User: The target is a PaaI family thioesterase from Hyphomicrobiales.

Target sequence: MNQHEQLADVTGLEFLQQMIDQEILAPMARTLGFRMVEVADGFARFEGRLTEDHFNPAGVGHGGYAATILDSALGCAVQTKLPKGTPYGTVELKVNHIRPILPECGLLTATATAIHVGRRMGTSEGRLVDENGKLLAHGSTTCMIY

Starting antibody Fv, numbered sequentially along each chain: VH: EVQLQQSGPELVQPGASVKISCKTSGYTFTDYRMHWVKQSHGKSLEWIGGIRPSNDKTSYKQSFKDKATLTVDKSSSTAYMELNSLTSEDSAVYYCATRHGAYWGQGTLVTVSA VL: DILLTQSPAILSVSPGERVSFSCRASQSIDLSLHWFQQRINGSPRLLIEYATLLFSGIPSRFSGSGSGTDFTLTINSVESEDIADYYCQQLDEDPLTFGSGTKLEIK

Predicted structure:
């Protein structure tokens, strides 16, 4: 089913829940090895693990990995609030990197909550944490709703 | 649905040991650290320690290092806490919790007869 | 160890009022603070994760704010089901620690 058919038939929340139920990964999630594990009204959670393919030249997790998993959670949190047939796109992503991401961080969890979703714009905020709940990064996004 | 089901209440004598179980379902047991928390009557919550099921790595609050032993059985998705050398100060409700406090067991009352 | 100081110990409000709970950390913990509700004879229930993120399934009348050392939980219109003890917890470093709690009473 193509993206236009899927958006027309279901709400944003229904679409994302179907992806979880059917174990469908978005292409970027498949590429970087993280996955969406929970969605609810205004809420999304993603999980991933650091591998050597995510390292920067110094042998620590690349900031782009954190930014990408957060971008996914932040965007999906907005998407859960969208009615049928409502496309959106990210206009701004801000990420503050708090701690280096290391192999001993274990399972990484990105959680995002919608702040406001109006007719033309949606915003959300999120956190990336390690297996012990220590904060690795946090961020926010602004999405345009078409 | 995530569930953490703890073993039932214990009435024990001073000096004895007790082993509390926390059986989990509805999530991947090895993904999250399991925490144990003590709550004495009328008092706040106190973290005892945590254990990572994937590799048995433990961390304890200093005051519990000689009191509590945390273990897991991955094949049954069950976490355990053993409390040794019990005194009346160990009488409390004990909780297991996972996913950084998102999911909690129902609590296990331990009463050490005075 | 990171000390969390909650104040006041007891809050008494009328139904429909706005109420705020305070938690202060002995050192900066950035956003690494959770808020829990505990009703009588119940297990703790996660309300707010990482200072401001409303946990899945929690009513929108709950909100969290703050960062660093000073944190606030707010209920914008108290309901009778909100009668409970409220705890903050830091997750910045082991040992994890909790505040002493604030009891919410409805007059």
């Amino acid at each position: 089913m193509n993206q236009h058919e899927q958006l027309a038939d279901v709400t944003g929340l229904e679409f994302l829940q179907q992806m979880i139920d059917q174990e469908i990964l978005a292409p970027m999630a498949r590429t970087l090895g993280f996955r969406m594990v929970e969605v609810a009204d205004g809420f999304a959670r993603f999980e991933g693990r650091l591998t050597e393919d995510h390292f920067n030249p110094a042998g620590v997790g690349h900031g782009g990995y954190a930014a990408t998993i957060l971008d996914s959670a932040l965007g999906c949190a907005v998407q859960t609030k969208l009615p049928k047939g409502t496309p959106y796109g990210t206009v701004e992503l801000k990420v503050n990197h708090i701690r280096p991401i290391l192999p001993e961080c274990g399972l990484l969890t990105a959680t995002a909550t919608a702040i406001h979703v109006g007719r033309r714009m949606g915003t959300s905020e999120g956190r990336l944490v390690d297996e012990n709940g220590k904060l690795l990064a946090h961020g926010s996004t602004t999405c345009m709703i078409y | 649905e995530v569930q953490l089901q703890q073993s039932g209440p214990e009435l024990v004598q001073p000096g004895a040991s007790v082993k509390i179980s926390c059986k989990t379902s509805g999530y991947t047991f090895t993904d999250y650290r399991m925490h144990w928390v003590k709550q004495s009557h009328g008092k706040s919550l106190e973290w005892i320690g945590g254990i990572r099921p994937s590799n048995d790595k433990t961390s304890y609050k200093q005051s519990f290092k000689d009191k509590a032993t945390l273990t897991v059985d991955k094949s049954s998705s069950t976490a355990y806490m053993e409390l040794n050398s019990l005194t009346s100060e160990d009488s409390a409700v004990y909780y297991c919790a996972t996913r950084h406090g998102a999911y909690w067991g129902q609590g296990t009352l331990v009463t050490v007869s005075a | 160890d990171i000390l969390l100081t909650q104040s006041p110990a007891i809050l008494s409000v009328s139904p429909g009022e706005r109420v705020s709970f305070s938690c202060r950390a002995s050192q900066s913990i950035d956003l690494s603070l959770h808020w829990f509700q505990q009703r009588i004879n119940g297990s703790p229930r996660l309300l707010i994760e990482y200072a401001t993120l409303l946990f899945s399934g929690i009513p929108s009348r709950f909100s969290g704010s703050g960062s660093g050392t000073d944190f606030t939980l707010t209920i914008n219109s108290v309901e009778s089901e909100d009668i409970a003890d409220y705890y903050c917890q830091q997750l910045d470093e082991d040992p994890l620690t909790f505040g002493s709690g604030t009891k919410l009473e409805i007059k």

Advisor: All the structures and changes in binding discussed here are computed predictions rather than measurements.

User: Would you expect VL Leu54 to Phe to help this binder engage the target?

Advisor: No, it is predicted to hinder engagement. This CDR-L2 leucine only grazes target Phe43 and Thr113, and with Phe the model finds no reliable placement for the antibody. The ring may be too bulky for this spot.

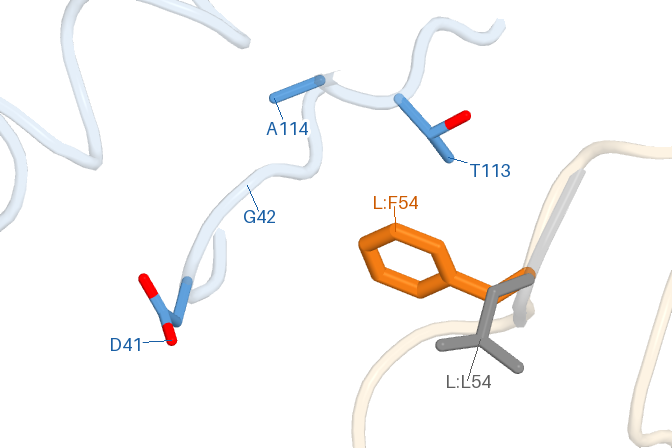
VL Leu54 to Phe near target Gly42 and Thr113, with the old side chain gray, the new one orange and target residues blue. Each close-up shows one of several predicted models, with close polar atoms joined by dashes; the description keeps to bonds found in a majority of the models.

User: After VH Met34 to Thr, VH Arg52 to Leu, VL Thr52 to Leu and VL Leu54 to His, is predicted binding more or less avid?

Advisor: Less avid, by prediction, with no clear binding mode. Leucines cannot keep the salt bridge from VH Arg52 to target Glu131 or the hydrogen bonds from VL Thr52 to target Glu125 and Arg127. Those losses are plausible causes, though no substitution is tested alone.

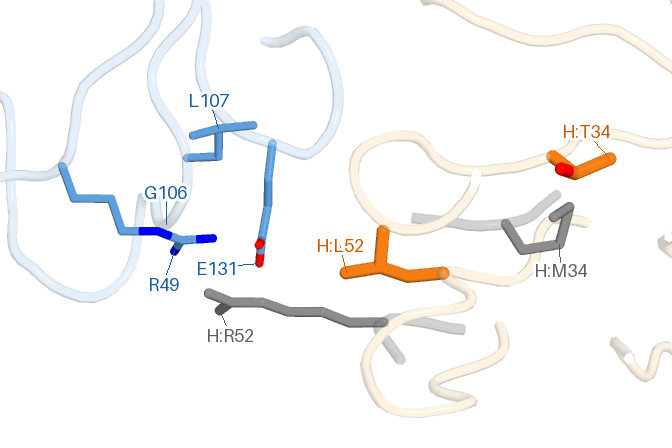
VH Arg52 to Leu and Met34 to Thr, with target Arg49, Leu107 and Glu131.

User: Should VH Ser54 to Arg be considered a predicted gain-of-binding mutant?

Advisor: Yes, the predicted gain is large, and it becomes the parent. Ser54 in CDR-H2 has no stable contact, whereas the long, positive arginine forms a salt bridge with Glu131 on a target loop. VL Asp94 also gains a salt bridge to target Lys134, although that lysine now lies near the like-charged VH Arg33.

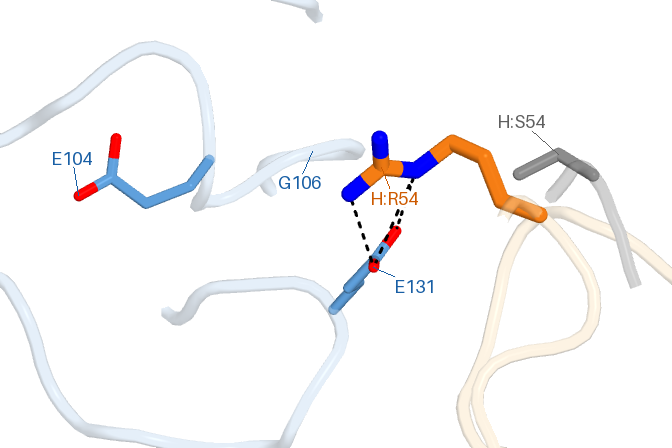
VH Ser54 to Arg, with target Glu104, Gly106 and Glu131.

User: Would a mutant with VL Glu49 to Thr, Tyr50 to Phe, Leu53 to Gly and Ser56 to Ala be expected to bind less well than the parent?

Advisor: Yes, much weaker binding is predicted, and its placement is uncertain. The VL Tyr50 and Ser56 hydroxyls, which hydrogen-bond to the target's Gly133 backbone and Glu38 respectively, are gone. So is the VL Leu53 side chain that rests against target Thr111, Glu125 and Arg127. Stripping so much from CDR-L2 probably explains the drop.

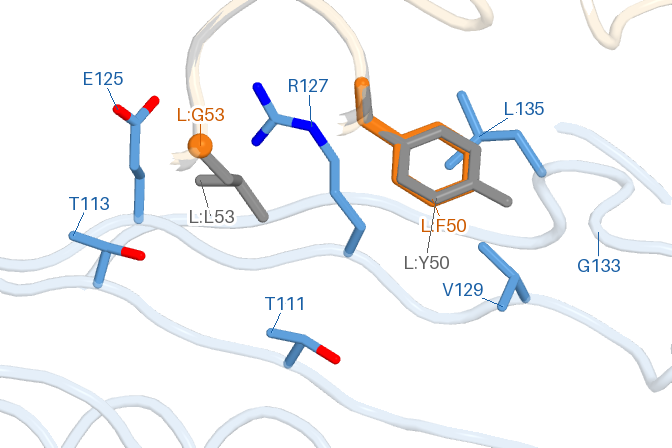
VL Tyr50 to Phe and Leu53 to Gly, overlaid on the parent's pose, with target Thr111, Glu125, Arg127 and Gly133.

User: Would you expect VH Tyr32 to Phe with VH Arg54 to Ser to help?

Advisor: No, it is expected to hinder engagement severely. Phe32 in CDR-H1 still lies against target Leu107 but lacks the tyrosine's hydrogen bonds to target Arg45 and Glu47. The salt bridges to target Glu131 from VH position 54 and to target Lys134 from VL Asp94 also vanish. Given the arginine's earlier gain, its reversal may account for much of this.

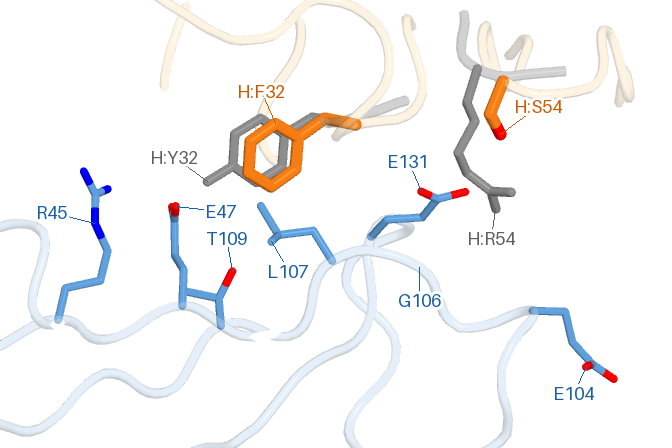
VH Tyr32 to Phe and Arg54 to Ser, with target Arg45, Glu47, Leu107 and Glu131.

User: After VL Leu91 to Ile and Asp92 to Ser, is the antibody predicted to bind more or less avidly?

Advisor: Far less avidly, as modelled, and no dependable complex emerges. In CDR-L3, Leu91 hardly meets the target, but Asp92 makes a salt bridge and a backbone hydrogen bond with target Arg99. Losing that negative charge is the likelier cause.

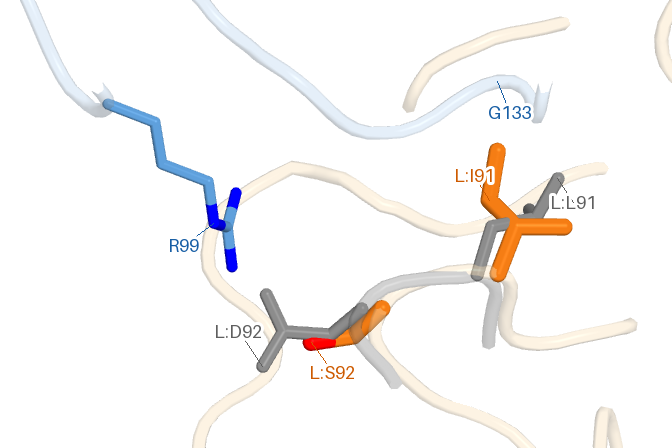
VL Asp92 to Ser and Leu91 to Ile, with target Arg99 and Gly133.

User: Does VL Glu49 to Tyr with VL Glu93 to Phe count as a computed gain of binding?

Advisor: No, a large loss is predicted, with the pose unresolved. Framework Glu49 only brushes target Phe43 and Thr111, and CDR-L3 Glu93 only brushes target Lys134, so the contacts explain little. Added bulk or lost negative charge could be responsible.

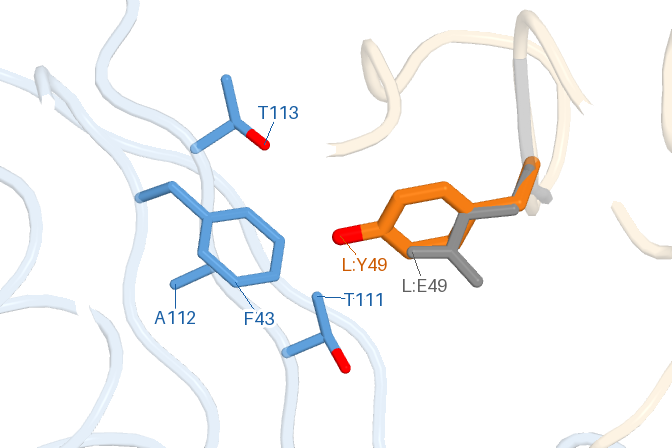
VL Glu49 to Tyr, overlaid on the parent's pose, with target Phe43, Thr111 and Thr113.

User: Is the VH Arg54 to Leu mutant predicted to bind less well than the parent?

Advisor: Yes, far weaker binding is expected. Leucine cannot form the salt bridge to target Glu131, and the antibody no longer docks convincingly. Since serine also does poorly, this position seems to need positive charge and reach.

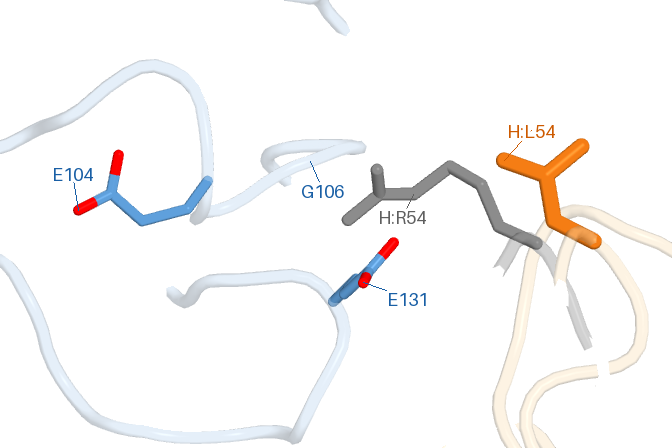
VH Arg54 to Leu, with target Glu104, Gly106 and Glu131.

User: Would you expect VH Tyr32 to Phe with VL Leu54 to Thr to help engagement?

Advisor: Yes, it is predicted to help, and both substitutions enter the parent. VH Phe32 keeps its contact with target Leu107 while giving up the hydrogen bonds to Arg45 and Glu47, so these appear dispensable. VL Thr54 just skims target Thr113, and VL Ser56 stops leaning on target Phe43. These contacts do not explain the gain, and neither substitution can take sole credit.

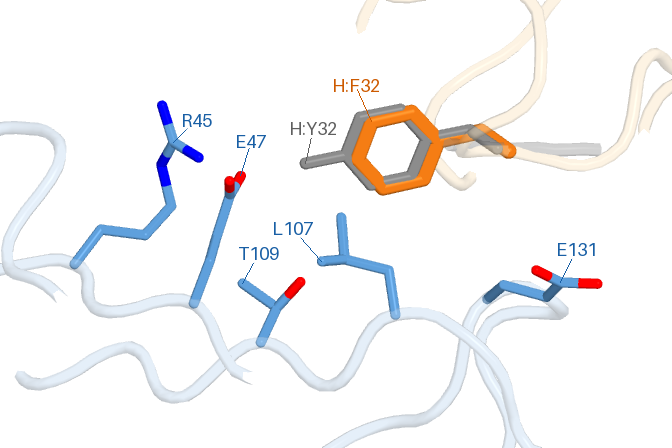
VH Tyr32 to Phe, with target Arg45, Glu47 and Leu107.

User: After VL Leu31 to Glu and Glu49 to Asp, is modelled binding more or less avid?

Advisor: Much less avid in the prediction, which yields no trustworthy pose. Leu31 in CDR-L1 sits against target Arg127 and His138, while VL Glu49 scarcely reaches target Thr111. Glutamate may be a poor replacement for leucine's nonpolar surface even beside an arginine, though shortening residue 49 could also matter.

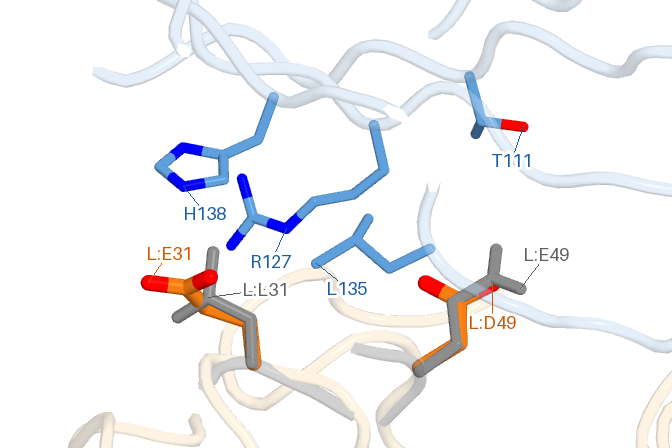
VL Leu31 to Glu and Glu49 to Asp, overlaid on the parent's pose, with target Thr111, Arg127 and His138.

User: Should VH Arg33 to Glu be considered a predicted gain-of-binding mutant?

Advisor: No, it is predicted to lose a great deal of binding. Arg33 in CDR-H1 lies against target Asn132 and shares a backbone-to-backbone hydrogen bond with target Glu131. The mutant is modelled in a different pose, with Glu33 salt-bridged to target Arg120, which suggests that the charge reversal by itself unsettles the original arrangement.

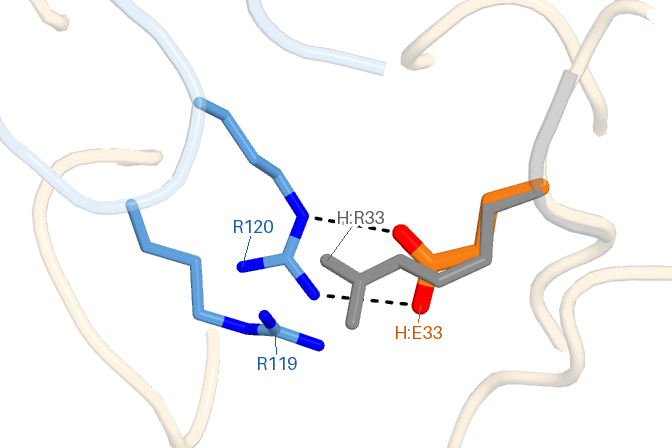
VH Arg33 to Glu, with the parent overlaid on the new pose near target Arg119 and Arg120.

User: Would VH Arg33 to Glu, Asp56 to Gly and Gly101 to Phe, together with VL Thr52 to Ser, be expected to bind less well than the parent?

Advisor: No, better binding is predicted, and this becomes the parent. VH Glu33 now keeps the arginine's contacts, and VL Ser52 keeps the hydrogen bonds to target Glu125 and Arg127. VH Arg52 trades its salt bridge with target Glu131 for a hydrogen bond to Asn132, and VH His100 bonds to the target backbone at Asp130 instead of Gly133.

Neither VH Gly56 nor VH Phe101 makes a lasting contact. Removing Asp56 might offset the new negative charge, but the source of the gain is not isolated.

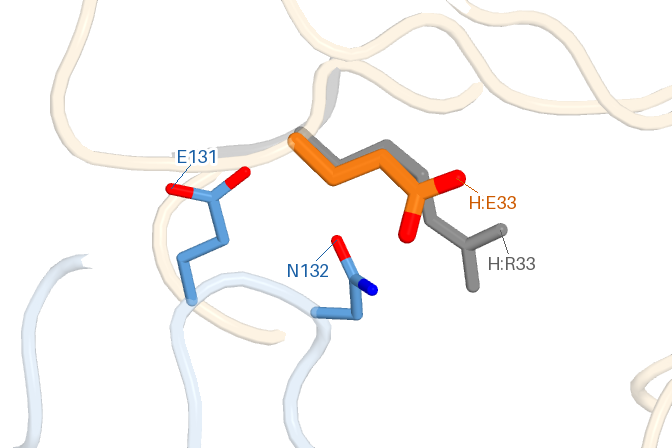
VH Arg33 to Glu, with target Glu131 and Asn132.

User: Would you expect VH Arg52 to His, with VL Leu31 to Trp, Glu49 to Asp and Leu53 to Glu, to help?

Advisor: No, it is predicted to hinder engagement badly, leaving no well-defined complex. Both VL leucines lie against target Arg127, and one becomes much larger while the other becomes charged. VH His52 may also be too short to keep the hydrogen bond to target Asn132. Any of these could contribute.

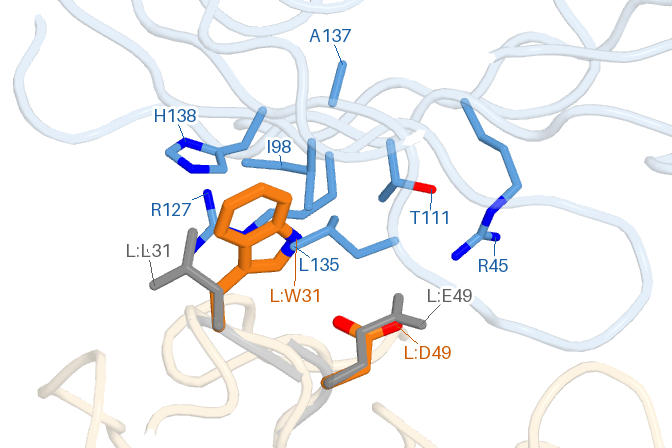
VL Leu31 to Trp and Glu49 to Asp, overlaid on the parent's pose, with target Thr111, Arg127 and His138.

User: After VH Glu33 to Ala and VL Tyr50 to Asn, is the antibody expected to bind more or less avidly?

Advisor: Less avidly, as modelled. VH Ala33 still contacts target Glu131 and Asn132. VL Asn50 holds on to target Arg127 but loses the tyrosine's packing against Val129 and its hydrogen bond to Gly133, a plausible cost of the smaller side chain. The salt bridge to target Glu131 also passes from VH Arg54 to VH Arg52.

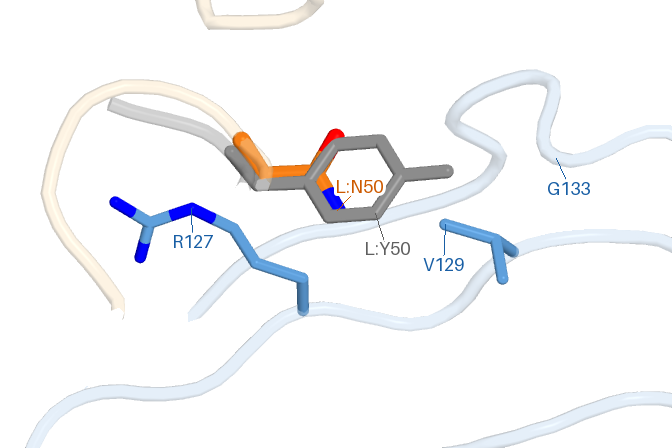
VL Tyr50 to Asn, with target Arg127, Val129 and Gly133.

User: Is the combination of VL Leu31 to Tyr, Tyr50 to Leu, Leu53 to Pro and Thr54 to Val a computed gain of binding?

Advisor: No, a loss is predicted. VL Tyr31 preserves the leucine's contacts and Val54 settles against target Thr113, but Leu50 gives up target Val129 and Gly133, and Pro53 retains only target Glu125. VL Ser52 also loses its hydrogen bonds, perhaps because proline reshapes CDR-L2.

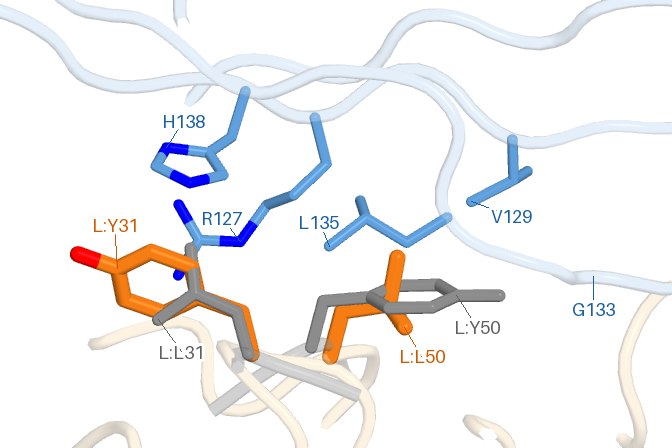
VL Tyr50 to Leu and Leu31 to Tyr, with target Arg127, Val129, Gly133 and His138.

User: Would the VL Leu53 to Asp mutant be expected to bind less well than the parent?

Advisor: Yes, much weaker binding is predicted. Aspartate gains a salt bridge to target Arg127 but loses the packing against target Thr111 and Glu125. Nearby, VL Leu31 comes off Arg127, and VL Ser52 and Ser56 lose their hydrogen bonds to target Glu125 and Glu38 respectively. Nonpolar coverage of these strands appears to be worth more than the added charge pair.

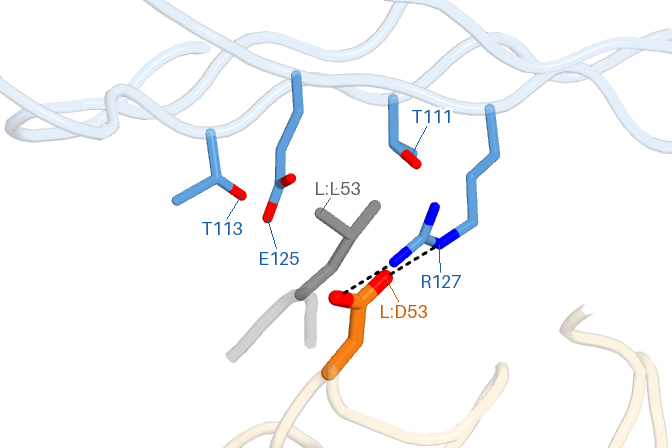
VL Leu53 to Asp, with target Thr111, Glu125 and Arg127.

User: Would you expect VL Asp30 to Ile with VL Leu96 to Lys to help?

Advisor: No, predicted engagement is about the same, so the parent stays. Ile30 in CDR-L1 remains against target Leu135 and swaps a hydrogen bond to His138 for packing against Ile98. In CDR-L3, where Leu96 only grazes target Lys134, Lys96 hydrogen-bonds to target Asn132. However, VH Arg52 loses its own bond to Asn132, and VL Asp94 loses its salt bridge to Lys134. Gains and losses seem to cancel.

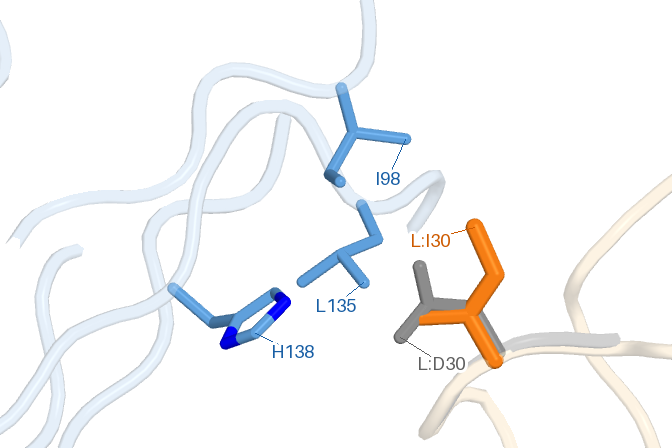
VL Asp30 to Ile, with target Ile98, Leu135 and His138.

User: Which design is best overall, and what does this target want from a binder?

Advisor: The best is the current parent, predicted to bind far better than the start and modelled with a confident interface. It carries VH Tyr32 to Phe, Arg33 to Glu, Ser54 to Arg, Asp56 to Gly and Gly101 to Phe, plus VL Thr52 to Ser and Leu54 to Thr.

Its sequence: VH: EVQLQQSGPELVQPGASVKISCKTSGYTFTDFEMHWVKQSHGKSLEWIGGIRPRNGKTSYKQSFKDKATLTVDKSSSTAYMELNSLTSEDSAVYYCATRHFAYWGQGTLVTVSA VL: DILLTQSPAILSVSPGERVSFSCRASQSIDLSLHWFQQRINGSPRLLIEYASLTFSGIPSRFSGSGSGTDFTLTINSVESEDIADYYCQQLDEDPLTFGSGTKLEIK

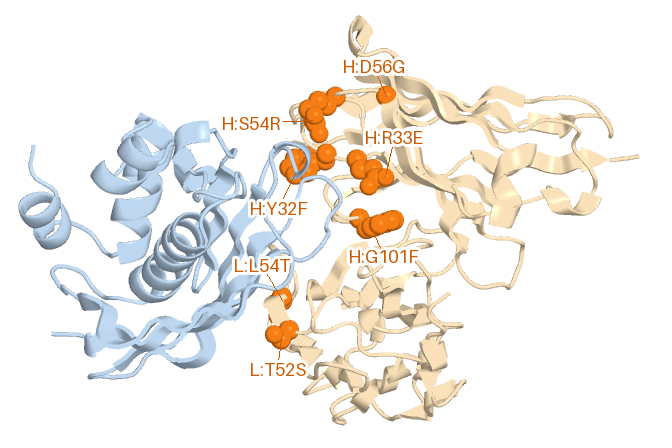
The whole final complex, with the target pale blue, the binder pale orange and side chains that differ from the start as orange spheres.

On the target's loops, the predictions favor complementary charges. The clearest case is VH Arg54 facing target Glu131, and the final model also pairs VH Asp31, VL Asp92 and VL Asp94 with target Arg49, Arg99 and Lys134 respectively. At VH 32, an aromatic ring against target Leu107 seems sufficient without a hydroxyl.

On the strands around target Arg127, they favor leucines at VL 31 and 53, tyrosine at VL 50 to reach target Val129 and Gly133, and small hydroxyl side chains at VL 52 and 56. Of these, only Leu53 is tested alone.

The predictions argue against serine or leucine at VH 54, an acid at VL 53 and an aromatic ring at VL 54. Every mutant that replaces VL Glu49 also fares poorly, though always alongside other substitutions. Glutamate at VH 33 is favored only with its accompanying substitutions and is best avoided on its own.